User: How does this starting antibody Fv sit on its target, a bacterial ABM domain-containing protein?

Target: MLVVNRFRVPLEEGETFRAELETAHVALAACVGYVDGEIGRNVDEPGLWVLTTRWENVGSYRRALSSYDVKLRAVMVLSRAIEEPSAYEPAGPGTTLNIESTRSLG

Starting design: VH: QVQLVQSGAEVKKPGASVKVSCKAFGYTFTDYVIHWVRQAPGQGLEWVGWIIPPNGLSRYAQKFQGRVTMTRDTSISTAYMELSRLRSDDTAVYYCARNMKIEFDILESWGQGTMVTVSS VL: DIQMTQSPSSVSASVGDRVTIACQASQYISDLLNWYQQRPGKAPQLLIYKATTLHSGVPSRFSGSGSGTDFTLTINSLQPEDFATYYCQQGGVLDPTFGGGTKLEIK

In silico complex, binder last:
């Protein structure tokens, strides 16, 4: 299970944001079902940041987002993410696609 | 054992503000998220926001952003919700609810509700 | 935000009937779906959490099923005290959202 959160951050806030995002990452990394993750910054647009994480399943990721510890330590930073769908099932060679419908009801 | 007791009904004019209290009993107040949910007469449930009692961090539904403030006083185990610039469509019962410990957003225990009526 | 759609909006049934209420999420939410019962004039009460787990003190005639986007609440052998409105609520995305409710009326 792959999760991608992207952030638009003014250049002058970069170091502060980096520290805040690392704190959020540490909180996520302590949750049941976390596998690994990485913080990155776009090489062409240095105001664009990414947090990639991997989880055993989407349930563990969703549960982590709503957990008390993540709310306490990470929500302020995570709420700055670009509003877009963030959770992806693995789709590389040899994987099974398990999600059959993507219909939004509004 | 677990009980959330809310302040009494309020009648307000448009443009005013209201502050609803929610006092917690029977558990450690600082260990649980408190949610606020409202229900207009004859309508469904609408999430307003949550607050984390130890540090006061809160998150509000976009609809209420800029008009709602959630606070708490941990010395008396009480959460507050203040809604400003009231309109007639803010007329509703406002509930506080305690989240289940360590779980995702599960509103386990509810206060009795506070009716807020906004009329000219 | 994730939108939650409940159907039907109301249902009439007799004591002893089996009643099924549906809830659909606009995005995948795994099993992070809760059900609440609200009797007239009362606060909501947690009924089922995590799609299938009965909250303490809830009668075994209530059951929940589903995962992903499609969820069902079932009442087996409807009782007079089950007259209420039922709400689903997703709790797996930052802002919890409720379904529009299903009013259950006893014939």
């Amino acid at each position: 299970m792959l999760v991608v959160n992207r952030f638009r951050v003014p250049l002058e806030e970069g170091e502060t944001f980096r520290a805040e995002l690392e704190t959020a990452h540490v909180a996520l990394a302590a949750c049941v079902g976390y596998v690994d993750g990485e913080i990155g910054r776009n090489v062409d647009e240095p105001g664009l940041w990414v947090l990639t994480t991997r989880w055993e399943n989407v349930g563990s990721y969703r549960r982590a987002l709503s957990s008390y510890d993540v709310k306490l330590r990470a929500v302020m930073v995570l709420s700055r993410a670009i509003e877009e769908p963030s959770a992806y099932e693995p789709a590389g060679p040899g994987t099974t696609l398990n999600i059959e419908s993507t219909r939004s009801l509004g | 054992q677990v009980q959330l007791v809310q302040s009494g009904a309020e009648v307000k004019k448009p443009g005013a503000s209201v502050k609803v209290s929610c006092k917690a009993f029977g558990y450690t107040f600082t260990d649980y998220v408190i949610h606020w949910v409202r229900q207009a007469p004859g309508q469904g449930l609408e999430w307003v926001g949550w607050i984390i009692p130890p540090n006061g961090l809160s998150r509000y539904a976009q609809k209420f952003q800029g008009r709602v403030t959630m606070t708490r006083d941990t010395s008396i185990s009480t959460a507050y919700m203040e809604l400003s610039r009231l309109r007639s469509d803010d007329t509703a019962v406002y509930y506080c609810a305690r989240n289940m410990k360590i779980e995702f957003d599960i509103l386990e225990s509810w206060g009795q509700g506070t009716m807020v009526t906004v009329s000219s | 935000d994730i939108q939650m759609t409940q159907s039907p909006s109301s249902v009439s049934a007799s004591v002893g009937d089996r009643v099924t209420i549906a809830c659909q999420a606009s995005q995948y939410i795994s099993d992070l779906l809760n059900w609440y019962q609200q009797r007239p004039g009362k606060a909501p009460q947690l009924l089922i959490y995590k799609a299938t787990t009965l909250h303490s003190g809830v009668p075994s005639r209530f059951s929940g099923s589903g995962s992903g986007t499609d969820f069902t609440l079932t009442i087996n052998s409807l009782q007079p005290e089950d007259f209420a409105t039922y709400y689903c609520q997703q709790g797996g995305v930052l802002d919890p959202t409720f379904g529009g409710g299903t009013k259950l009326e006893i014939k």

Advisor: It sits mainly against a helical surface. I number each chain sequentially and mark binder residues heavy or light; unmarked residues are the target's. Heavy Trp50 and heavy Ile52 together cover Tyr68, Lys71, Leu72 and Val75, while light Tyr28 and light Leu32 meet Val58, Arg62 and Arg63. Salt bridges join heavy Asp105 to Lys71 and light Asp31 to Arg63. All structures and outcomes here are predictions, untested by experiment.

User: Take leucine in place of heavy Val33, which rests on Tyr68, and glutamate in place of light Lys50, which grazes Arg63. True or false: binding changes very little.

Advisor: True, as modelled. The leucine also reaches Lys71 and the glutamate pairs with Arg63, without evident benefit. The parent sequence, meaning the best design so far, stays.

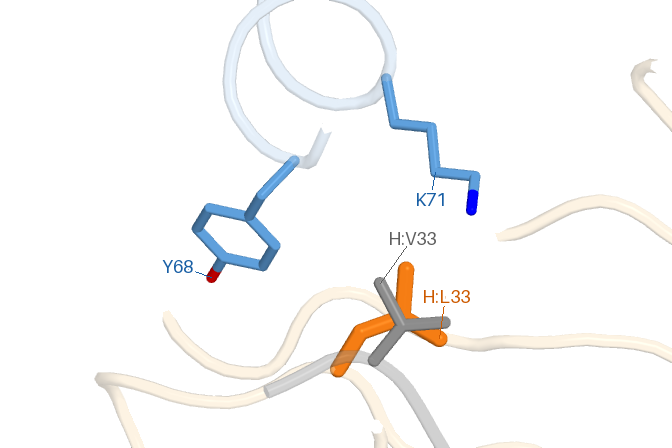
Leucine in place of heavy Val33 beside Tyr68 and Lys71, with the old side chain gray, the new orange and the target blue. Dashes in these pictures mark polar contacts in a single prediction; the text follows the consensus of the predictions, so the two can differ.

User: Heavy Asp105 pairs with Lys71, and light Gly92 skims Arg62, Leu65 and Ser66. How do threonine and serine in their respective places alter recognition?

Advisor: Predicted recognition worsens greatly, leaving no reliable pose. Losing the salt bridge may matter, but this step cannot separate the two mutations.

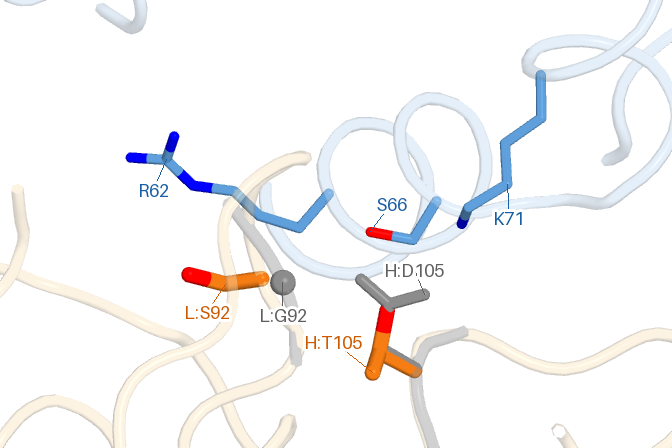
Threonine in place of heavy Asp105 and serine in place of light Gly92, overlaid on the parent pose near Arg62, Ser66 and Lys71.

User: Is binding enhanced by aspartate in place of light Ser30, which brushes Gly59?

Advisor: No, predicted binding is essentially unaltered. The aspartate sits more firmly against Gly59 but gains no salt bridge.

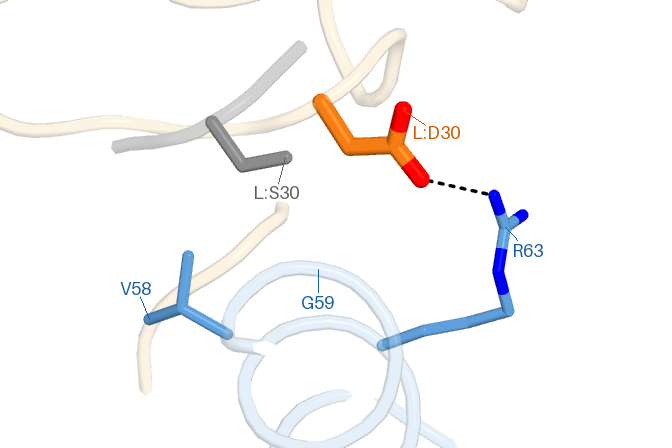
Aspartate in place of light Ser30, with Val58, Gly59 and Arg63.

User: Could leucine in place of light Gly92, beside Arg62, Leu65 and Ser66, boost binding?

Advisor: No, it is expected to reduce binding sharply, and no convincing complex emerges. This part of CDR-L3 probably lacks room for a bulky side chain.

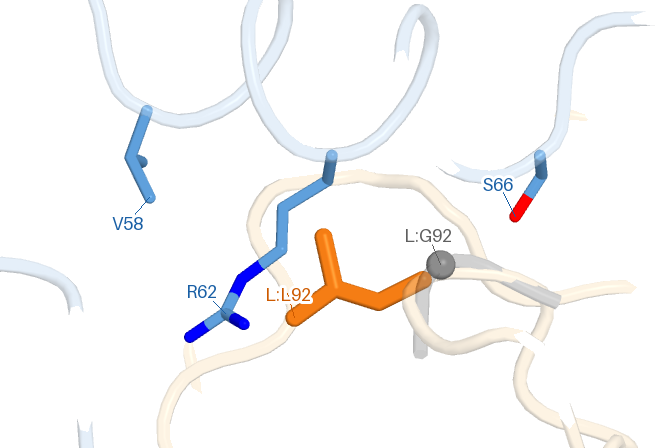
Leucine in place of light Gly92, overlaid on the parent pose near Val58, Arg62 and Ser66.

User: Consider leucine in place of light Asp31, the partner of Arg63. Is the effect on affinity positive, negative or null?

Advisor: Strongly negative in the prediction, with no dependable pose. Leucine cannot balance arginine's charge, suggesting that this salt bridge anchors CDR-L1.

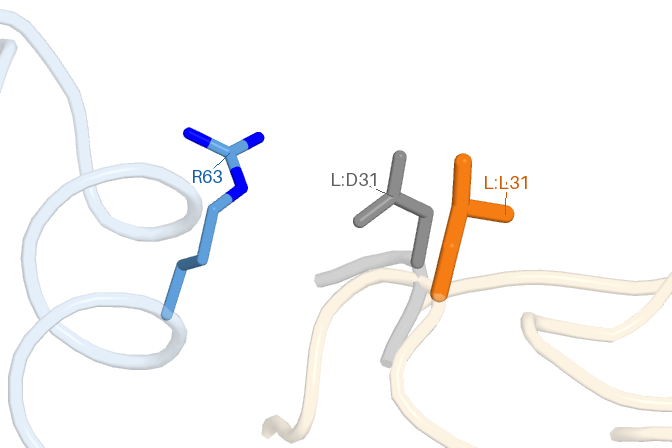
Leucine in place of light Asp31, with Arg63.

User: True or false: glutamate in place of heavy Arg59, which just reaches Ser79, changes binding very little.

Advisor: False; computed binding deteriorates severely and the pose becomes uncertain. So faint a contact does not explain this, though reversing the charge might disturb the antibody's neighbouring loops.

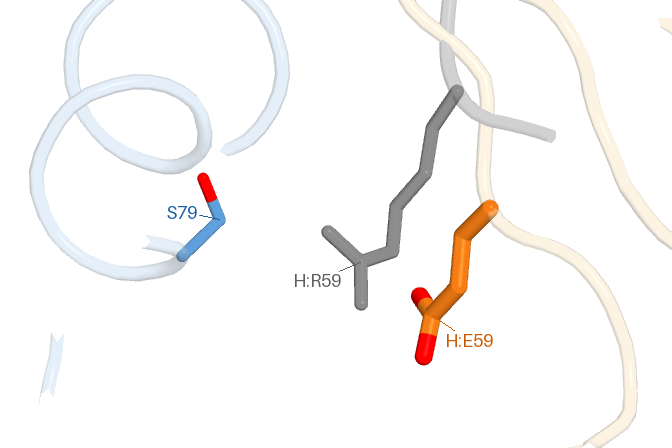
Glutamate in place of heavy Arg59, with Ser79.

User: Heavy Leu57 skims Lys71, Leu72, Val75 and Met76, while heavy Ile102 has no lasting target contact. How do phenylalanine and aspartate in their respective places alter recognition?

Advisor: Predicted recognition improves, and both mutations enter the parent sequence. The ring lies on Val75 and Met76, plausibly covering that hydrophobic patch better. Heavy Asn55 gains a hydrogen bond to the Leu72 backbone and heavy Val33 reaches Lys71, while light Gln24 and light Ser26 leave Leu105. The aspartate makes no consistent contact, but neither mutation can be credited alone.

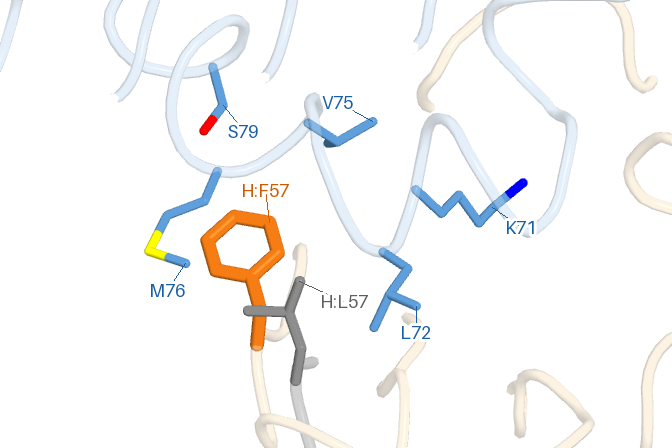
Phenylalanine in place of heavy Leu57, with Leu72, Val75 and Met76.

User: Is binding enhanced by glutamate in place of heavy Pro54, now resting on Leu72?

Advisor: No, predicted binding is diminished. Glutamate keeps that contact and heavy Asn55 also settles against Leu72, so the contacts leave the decline unexplained.

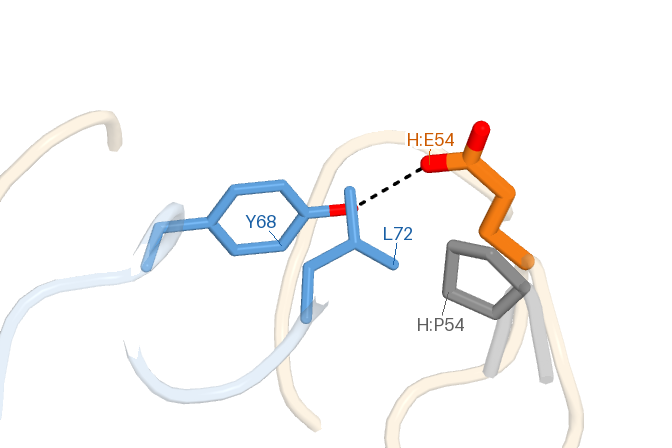
Glutamate in place of heavy Pro54, with Tyr68 and Leu72.

User: Could alanine in place of light Gly92, now brushing Arg62 and Ser66, strengthen binding?

Advisor: No, it is expected to weaken it. Alanine presses on Arg62, but heavy Val33 loses Lys71, and heavy Pro54 and heavy Asn55 lose their Leu72 contacts. Even a methyl group may shift how the antibody sits.

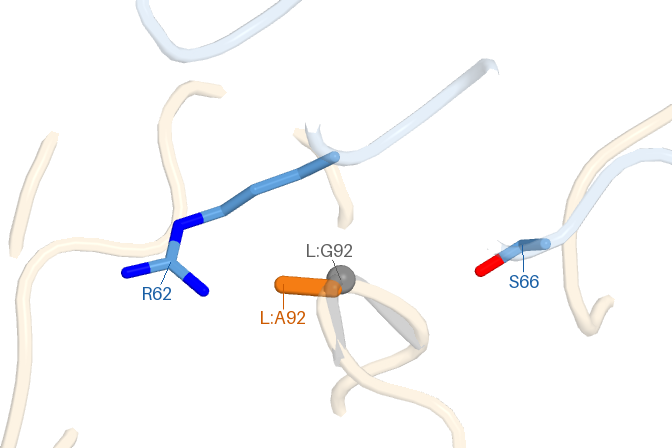
Alanine in place of light Gly92, with Arg62 and Ser66.

User: With serine alone in place of that same light Gly92, is the effect positive, negative or null?

Advisor: Negative for modelled affinity. Serine only grazes Arg62, so it may sacrifice glycine's compactness or backbone freedom for nothing in return.

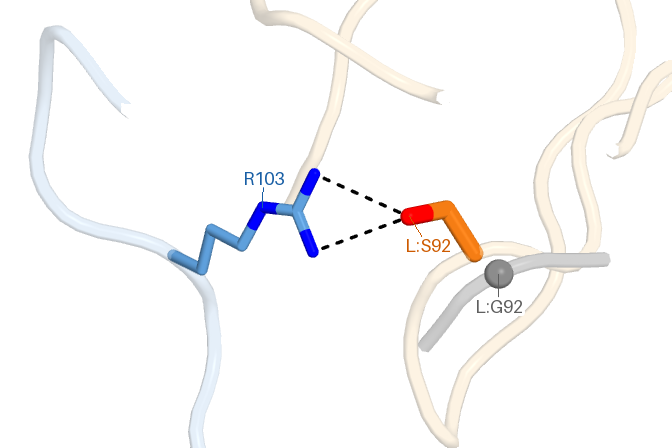
Serine in place of light Gly92, with the parent overlaid on the variant's pose and Arg103 shown.

User: True or false: aspartate in place of light Gly92, by Arg62 and Ser66, changes binding very little.

Advisor: False; predicted binding deteriorates. A salt bridge forms with Arg62, but heavy Trp50 loses Val75 and heavy Asn55 loses its bond to Leu72. Complementary charge apparently cannot repay the cost of replacing this glycine.

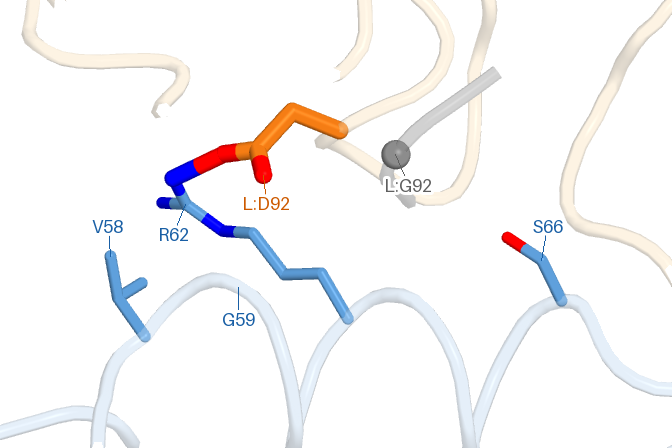
Aspartate in place of light Gly92, with Arg62 and Ser66.

User: How does aspartate in place of heavy Phe57, which covers Val75 and Met76, alter recognition?

Advisor: Computed recognition is about unchanged, so phenylalanine stays. Aspartate keeps only the Met76 contact, which suggests that the ring is not essential.

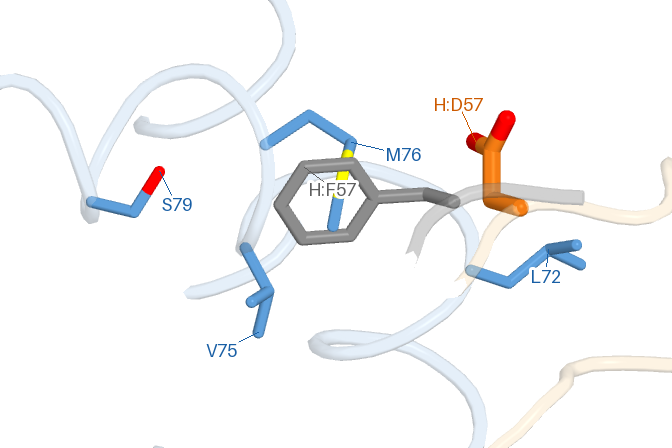
Aspartate in place of heavy Phe57, with Val75 and Met76.

User: Is binding enhanced by lysine in place of light Ile29, in faint contact with Arg62?

Advisor: No, it is essentially unaltered in the model. Lysine puts a positive charge near Arg62, while heavy Arg59 gains a hydrogen bond to Ser79; the effects may cancel.

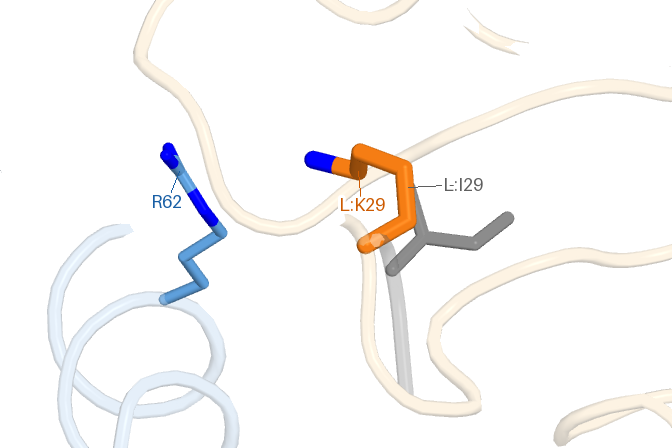
Lysine in place of light Ile29, with Arg62.

User: Could glycine in place of heavy Val33, which leans on Tyr68 and Lys71, boost binding?

Advisor: Yes, the predicted boost is large, and glycine joins the parent sequence. It hardly meets Tyr68, but heavy Asp102 now forms a backbone-to-backbone hydrogen bond with that tyrosine, and heavy Phe57 and heavy Arg59 engage Ser79. Heavy Ile52 leaves Tyr68, and Arg63 loses both a salt bridge to heavy Glu103 and an unfavourable approach to light Lys50. Since leucine is tolerated here in an earlier paired step, simple crowding is an incomplete explanation. Removing the side chain altogether may permit a different fit.

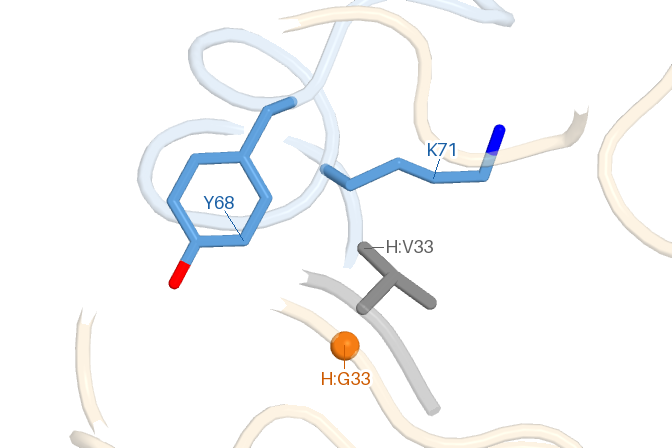
Glycine in place of heavy Val33, with Tyr68 and Lys71.

User: Take glycine in place of light Val93, which skims Arg62 and Lys71. Is the effect positive, negative or null?

Advisor: Roughly null for predicted affinity, so valine stays. The glycine backbone hydrogen-bonds to Lys71, but heavy Asp105 and light Gly91 lose hydrogen bonds to Ser66, perhaps an even trade.

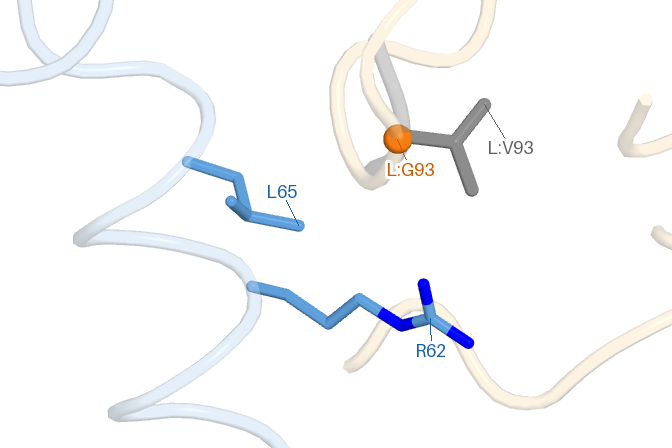
Glycine in place of light Val93, with Arg62 and Leu65.

User: In the current parent sequence, how does glutamate in place of heavy Pro54, still against Leu72, alter recognition?

Advisor: Modelled recognition improves, and the mutation is kept. Glutamate and heavy Asn55 again lie against Leu72, while heavy Phe57 leaves Ser79. Only heavy Gly33 distinguishes this step from the earlier, unfavourable one, so the benefit appears to depend on that glycine, though the contacts do not show why.

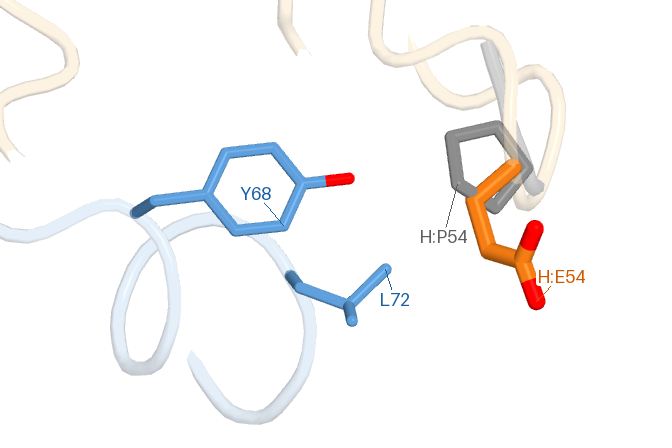
Glutamate in place of heavy Pro54, beside Tyr68 and Leu72.

User: Is binding enhanced by serine in place of heavy Asp31, which grazes Tyr68, plus alanine in place of light Gly91, now without a stable target contact?

Advisor: No, predicted binding stays level, and neither is kept. Serine brushes Tyr68 and alanine brushes Ser66, probably too lightly to matter.

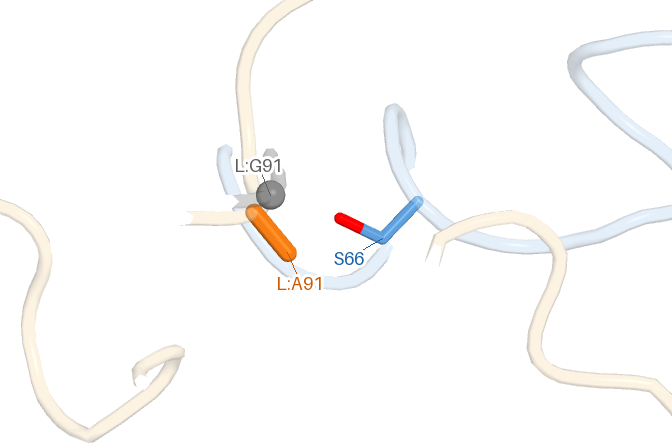
Alanine in place of light Gly91, with Ser66.

User: Which design is best overall?

Advisor: The one with Gly33, Glu54, Phe57 and Asp102 in the heavy chain and an unchanged light chain. It is predicted to bind far better than the start, with a confidently modelled interface.

Its sequence: VH: QVQLVQSGAEVKKPGASVKVSCKAFGYTFTDYGIHWVRQAPGQGLEWVGWIIPENGFSRYAQKFQGRVTMTRDTSISTAYMELSRLRSDDTAVYYCARNMKDEFDILESWGQGTMVTVSS VL: DIQMTQSPSSVSASVGDRVTIACQASQYISDLLNWYQQRPGKAPQLLIYKATTLHSGVPSRFSGSGSGTDFTLTINSLQPEDFATYYCQQGGVLDPTFGGGTKLEIK

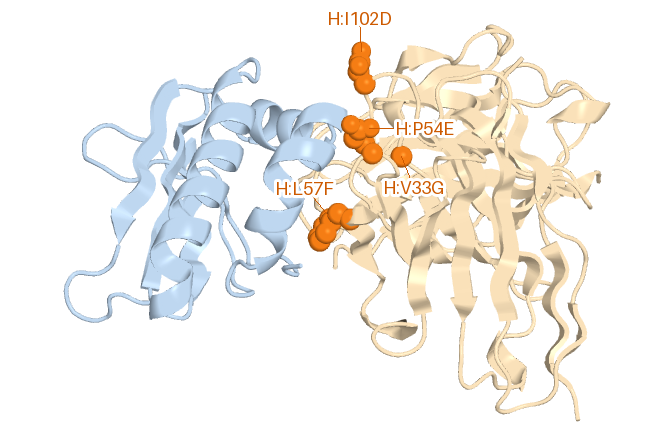
The final complex, with the target pale blue, the binder pale orange and side chains differing from the start as orange spheres.

User: What does this target want from a binder?

Advisor: The predictions favour acidic partners for its basic residues: light Asp31 for Arg63 and, less directly established, heavy Asp105 for Lys71. Aromatic and aliphatic side chains supply much of the packing. Heavy Trp50, heavy Ile52, heavy Phe57 and heavy Phe104 cover the helix from Tyr68 to Met76, although heavy position 57 also accepts aspartate. Light Tyr28 and light Leu32 cover Val58, Arg62 and Arg63.

They also favour glycine at heavy position 33, where it seems to let the CDR-H3 backbone reach Tyr68, and glutamate at heavy position 54 only alongside that glycine. They argue against making light Asp31 hydrophobic, reversing the charge of heavy Arg59, or giving light Gly92 a side chain, even one that adds a salt bridge.